Client: My target is a cupin domain-containing protein from Streptosporangiaceae, possibly just one domain of it, and my binder is an antibody Fv.

Target: MVVREAETEILTVAQVTGRLYADSSQVGGALSAQRITLGQGASGASPHHHTRASELFYVLQGAAEILTGDRVLTAEQGDLVVVPPRAVHAFAAAPGTEADLLVVVTPGIERFEYFRQLQRVAKGEAALESILDTQDLYDNHFDENQVWQQHLLRRARPFPVSVSSRGAGEGPGRMSRA

Starting binder: VH: QVQLQESGPGLVKPSETLSLTCTVSGFFFFLTLLHWVRQAPGKGLEWLGVIGPFGATTYNTPFTSRLTISVDTSKNQFSLKLSSVTAADTAVYYCARSYYGAIDHWGQGTLVTVSS VL: EIVLTQSPDFQSVTPKEKVTITCRASQSVKKYVHWYQQKPDQSPKLLIKHATTLESGIPSRFSGSGSGTDFTLTINSLEAEDAATYYCQQSDDTEWTFGQGTKLEIK

Where does the antibody sit?

Consultant: Mainly on the target's helices and loops from Leu118 to Leu153, with further contacts around Val13 and Ser46. Numbering runs sequentially along each chain, rather than by an antibody scheme. Every structure and outcome here is computed, and none is measured.

Client: The first trial changes heavy-chain Leu33, which rests against target Leu128, to Phe. What's the verdict?

Consultant: Unfavourable, with weaker predicted binding. The variant has no reliable pose, so its contacts are unknown. The ring may be too bulky for a space that suits leucine. The starting design remains the current lead.

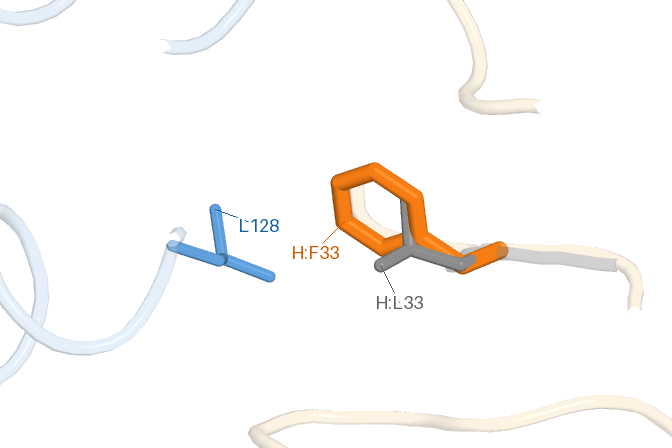
Heavy-chain Leu33 to Phe near target Leu128, overlaid on the earlier pose, with the old side chain gray, the new one orange and the target blue. Each close-up shows one of several predicted models, with close polar atoms joined by dashes; the discussion ignores those that don't recur across predictions.

Client: Light-chain Ser91 hydrogen-bonds to target Glu129. Does Ser91 to Asp strengthen or weaken the complex?

Consultant: Weakens it, by prediction, so Ser91 stays. The complex can't be placed with confidence, but the mutation replaces a hydrogen-bond donor with a carboxylate, which would probably repel Glu129.

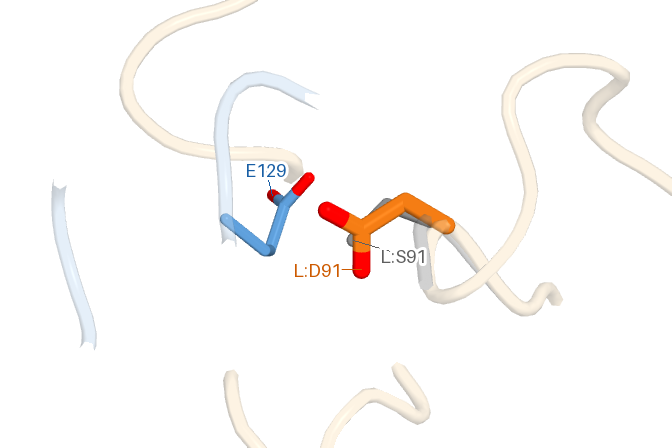
Light-chain Ser91 to Asp near target Glu129, overlaid on the earlier pose.

Client: Heavy-chain Arg97 forms a salt bridge with target Glu144. Does Arg97 to Asn make a better or a worse binder?

Consultant: A worse one, as modelled, and Arg97 is kept. Again there is no dependable pose. Asparagine is shorter and neutral, so losing the charge pair is the likely cost.

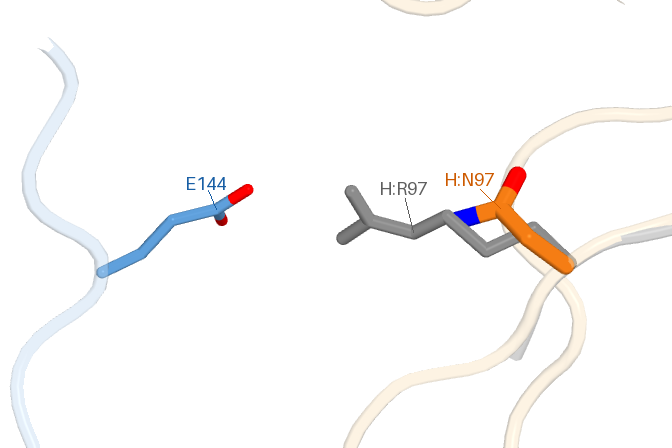
Heavy-chain Arg97 to Asn near target Glu144, overlaid on the earlier pose.

Client: Heavy-chain Gly52 has no consistent contact with the target. What's the verdict on Gly52 to Arg?

Consultant: Favourable: predicted binding improves greatly. Arg52 lies against target Gly124, and the pose shifts. Heavy-chain Phe30 gains contact with target Ala122, heavy-chain Leu34 with target Phe159, and light-chain Lys30 packs against its salt-bridge partner, target Asp133. The arginine forms no salt bridge, so its reach and the resettled interface probably matter more than its charge. This becomes the current lead.

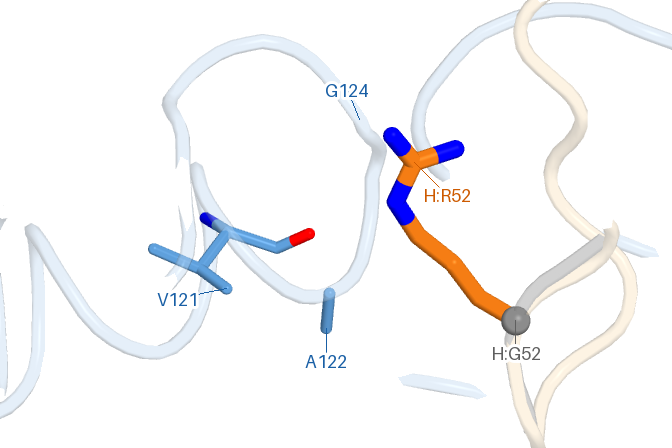
Heavy-chain Gly52 to Arg near target Val121, Ala122 and Gly124, with the old binder overlaid on the new pose.

Client: Heavy-chain Leu31 now touches target Ser46, Leu128 and Phe142. Does Leu31 to Phe strengthen or weaken the complex?

Consultant: Strengthens it, in the prediction. Phe31 keeps those neighbours and adds target Ile131 and Leu132, suggesting that the ring fills this hydrophobic patch more completely. As the pose adjusts, heavy-chain Phe30 reaches target Leu128 and heavy-chain Tyr100 reaches target Glu144, while heavy-chain Phe54 leaves target Ala122. Phe31 is carried forward.

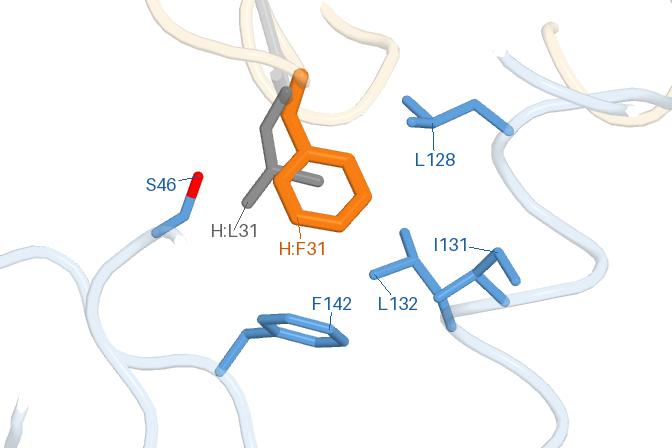
Heavy-chain Leu31 to Phe among target Ser46, Leu128, Ile131, Leu132 and Phe142.

Client: Back to heavy-chain Arg52, against target Gly124. Is the binder better or worse with Arg52 to Ser?

Consultant: Worse, by prediction. Serine only grazes target Ala122. The pose moves and several packing contacts go, including heavy-chain Phe30 on target Leu128, although light-chain Tyr32 gains a hydrogen bond to the backbone of target Asp133. Like glycine, serine seems too short to span the gap. Arg52 stays.

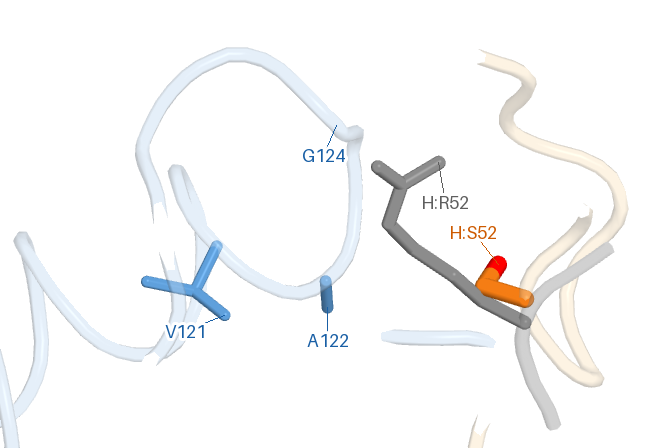
Heavy-chain Arg52 to Ser near target Val121, Ala122 and Gly124.

Client: Heavy-chain Phe27 leans on target Leu152 and Leu153. What's the verdict on Phe27 to Pro?

Consultant: Neutral. Predicted binding is essentially unchanged. Proline touches both leucines, with some contacts reshuffled elsewhere, so a smaller nonpolar ring apparently suffices on this helix. The current lead keeps Phe27.

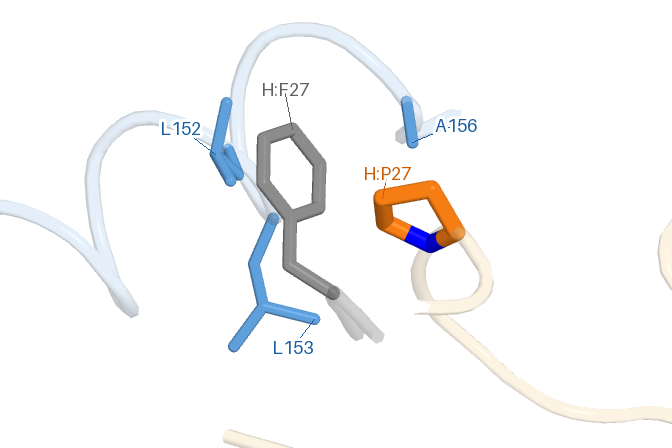
Heavy-chain Phe27 to Pro near target Leu152, Leu153 and Ala156, with the old binder overlaid on the new pose.

Client: Heavy-chain Leu34 sits against target Phe159. Does Leu34 to Pro strengthen or weaken the complex?

Consultant: Does neither, as computed. Proline hardly reaches Phe159, and in the shifted pose heavy-chain Phe28 loses target Pro158 and heavy-chain Tyr100 loses target Glu144. These contacts may contribute little. Leu34 stays.

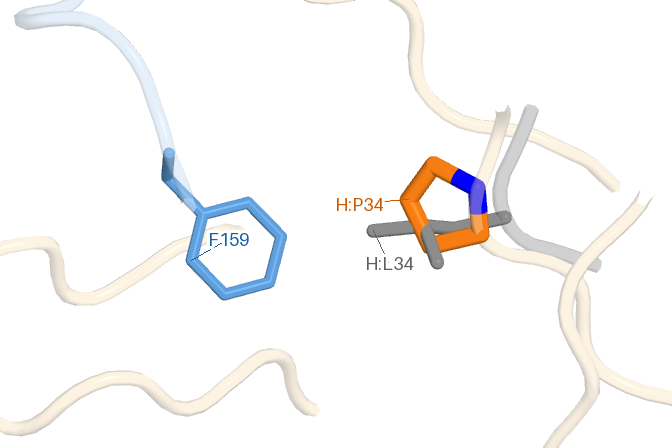
Heavy-chain Leu34 to Pro beside target Phe159.

Client: Heavy-chain Tyr99 packs against target Glu144. Does Tyr99 to Val give a better or a worse binder?

Consultant: Neither; it is predicted to stay comparable. Valine makes no lasting target contact, and heavy-chain Phe30 and Tyr100 lose target Leu128 and Glu144 respectively. The Tyr99 ring therefore looks dispensable, though the current lead retains it.

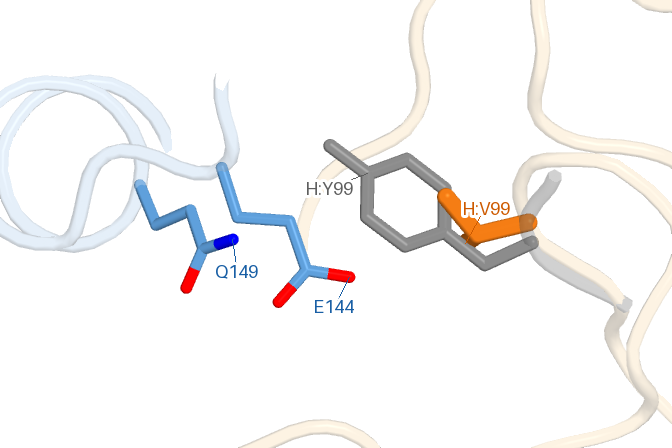
Heavy-chain Tyr99 to Val near target Glu144 and Gln149.

Client: Heavy-chain Phe54 contacts target Val13, Ala14 and Pro160. What's the verdict on Phe54 to Gly?

Consultant: Favourable: modelled binding improves. Glycine merely brushes Ala14, but the pose shifts, and heavy-chain Arg52 now hydrogen-bonds to the backbone of target Val121 and touches target Ala122. Some packing on target Glu144 and Phe159 is lost. Removing the ring, or making the loop more flexible, may let Arg52 settle against the end of that helix. Gly54 joins the current lead.

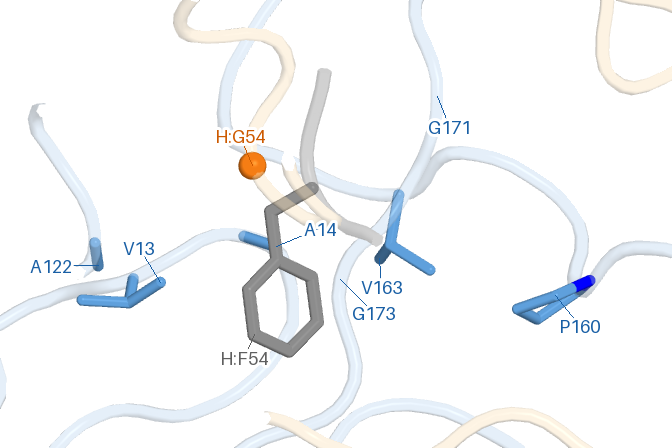
Heavy-chain Phe54 to Gly, with target residues including Val13, Ala14, Ala122 and Pro160.

Client: Heavy-chain Phe29 now rests on target Leu152. Does Phe29 to Asp strengthen or weaken the complex?

Consultant: Strengthens it, according to the prediction. Asp29 gives up that contact and hydrogen-bonds to target Ser46. With another shift in pose, heavy-chain Tyr100 regains target Glu144 and heavy-chain Phe30 loses target Ala122. A short hydrogen-bond acceptor plausibly suits this spot beside a serine better than a large hydrophobic ring. Asp29 is carried forward.

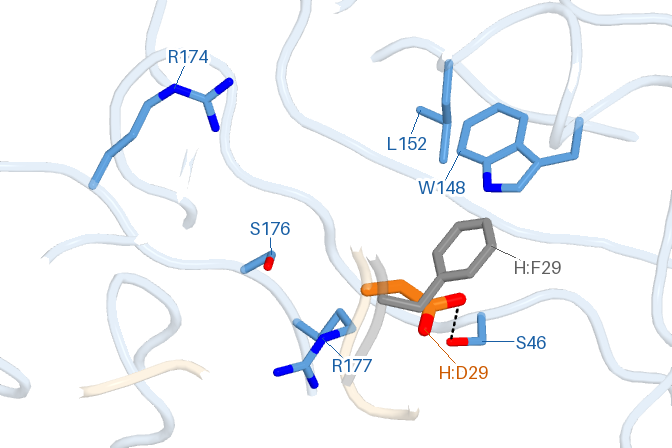
Heavy-chain Phe29 to Asp, with target residues including Ser46, Trp148 and Leu152.

Client: Heavy-chain Leu34 still touches target Phe159. Would Leu34 to Trp make the binder better or worse?

Consultant: Neither; expected binding stays comparable. Tryptophan meets the same Phe159 and finds no new partner, so its extra surface seems to go unused. Leu34 remains.

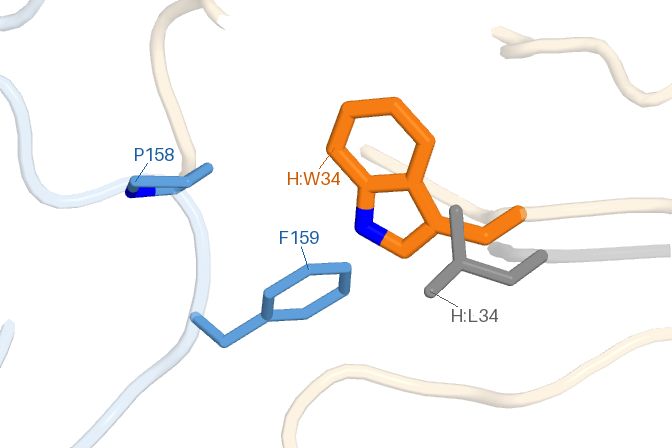
Heavy-chain Leu34 to Trp beside target Pro158 and Phe159.

Client: And the verdict on heavy-chain Leu34 to Tyr, at that same contact with target Phe159?

Consultant: Neutral, with predicted binding about the same. Tyrosine keeps Phe159 and hydrogen-bonds to the backbone of target Pro158. Heavy-chain Val24 also gains both residues, and heavy-chain Phe28 gains target Ser43. The contacts don't explain why no benefit follows. The current lead is unchanged.

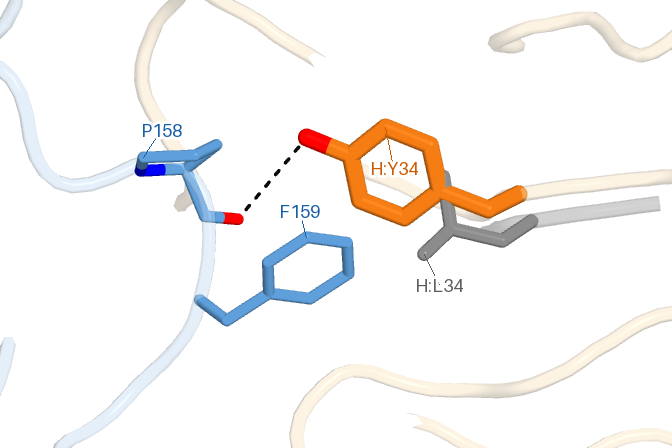
Heavy-chain Leu34 to Tyr beside target Pro158 and Phe159.

Client: Heavy-chain Pro53 only skims target Ala14 and Ala122. Does Pro53 to Gln strengthen or weaken the complex?

Consultant: Does neither, in the model. Glutamine lies against target Phe159 and Pro160, but as with heavy-chain position 34, more contact with this loop seems to bring little. Pro53 stays.

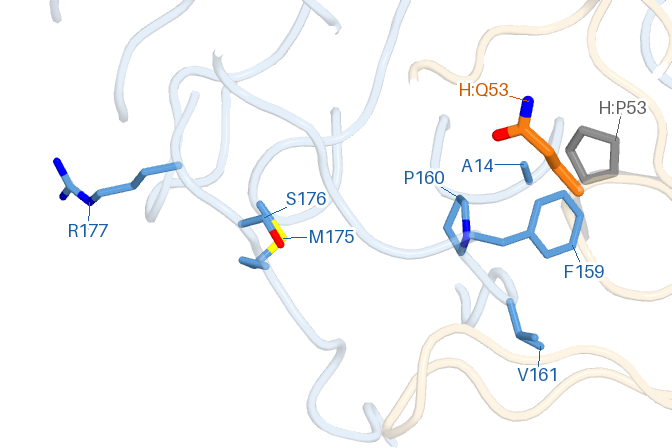
Heavy-chain Pro53 to Gln, with target residues including Ala14, Phe159 and Pro160.

Client: Which design ranks best overall?

Consultant: The one with heavy-chain Gly52 to Arg, Leu31 to Phe, Phe54 to Gly and Phe29 to Asp. It is predicted to bind far better than the start, and its interface is modelled with confidence.

Final binder: VH: QVQLQESGPGLVKPSETLSLTCTVSGFFDFFTLLHWVRQAPGKGLEWLGVIRPGGATTYNTPFTSRLTISVDTSKNQFSLKLSSVTAADTAVYYCARSYYGAIDHWGQGTLVTVSS VL: EIVLTQSPDFQSVTPKEKVTITCRASQSVKKYVHWYQQKPDQSPKLLIKHATTLESGIPSRFSGSGSGTDFTLTINSLEAEDAATYYCQQSDDTEWTFGQGTKLEIK

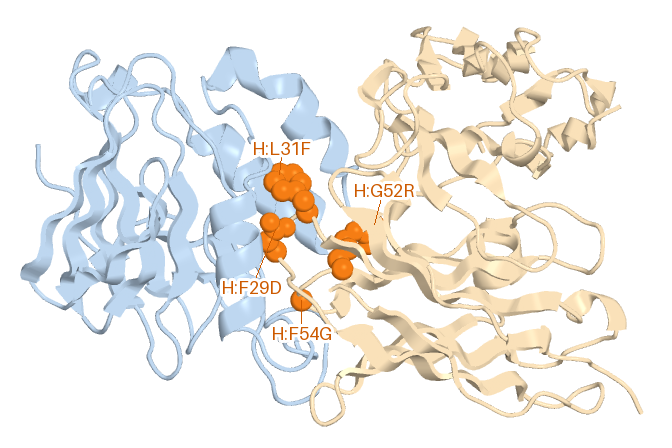
The final complex, with the target pale blue, the binder pale orange and the side chains that differ from the start as orange spheres.

Client: So what does this target want from a binder?

Consultant: The predictions favour a hydrophobic centre with matched polar partners around it. At heavy-chain position 31 they prefer Phe to Leu, against target Leu128, Ile131, Leu132 and Phe142. Heavy-chain Phe30 covers target Val13, Leu118 and Val121, and heavy-chain Tyr100 covers target Leu132, Phe142 and Glu144, though no trial varies either.

Elsewhere on the heavy chain, they favour the long arginine at 52, reaching target Ala122 and Gly124, glycine over a bulky ring at 54, and an acceptor such as aspartate at 29 for target Ser46. Heavy-chain positions 27, 34, 53 and 99 tolerate the mutations tried without improving, so added contacts alone are a poor guide.

They disfavour Gly or Ser at heavy-chain 52, Phe in place of heavy-chain Leu33, and an acid at light-chain 91, where serine bonds to target Glu129. They also favour heavy-chain Arg97 over Asn, with a caveat: that comparison comes from the starting design, and in the final one light-chain Lys49 supplies the salt bridge to target Glu144. In both designs, target Glu144 and Asp133 each meet a positive side chain, an arrangement that looks worth keeping.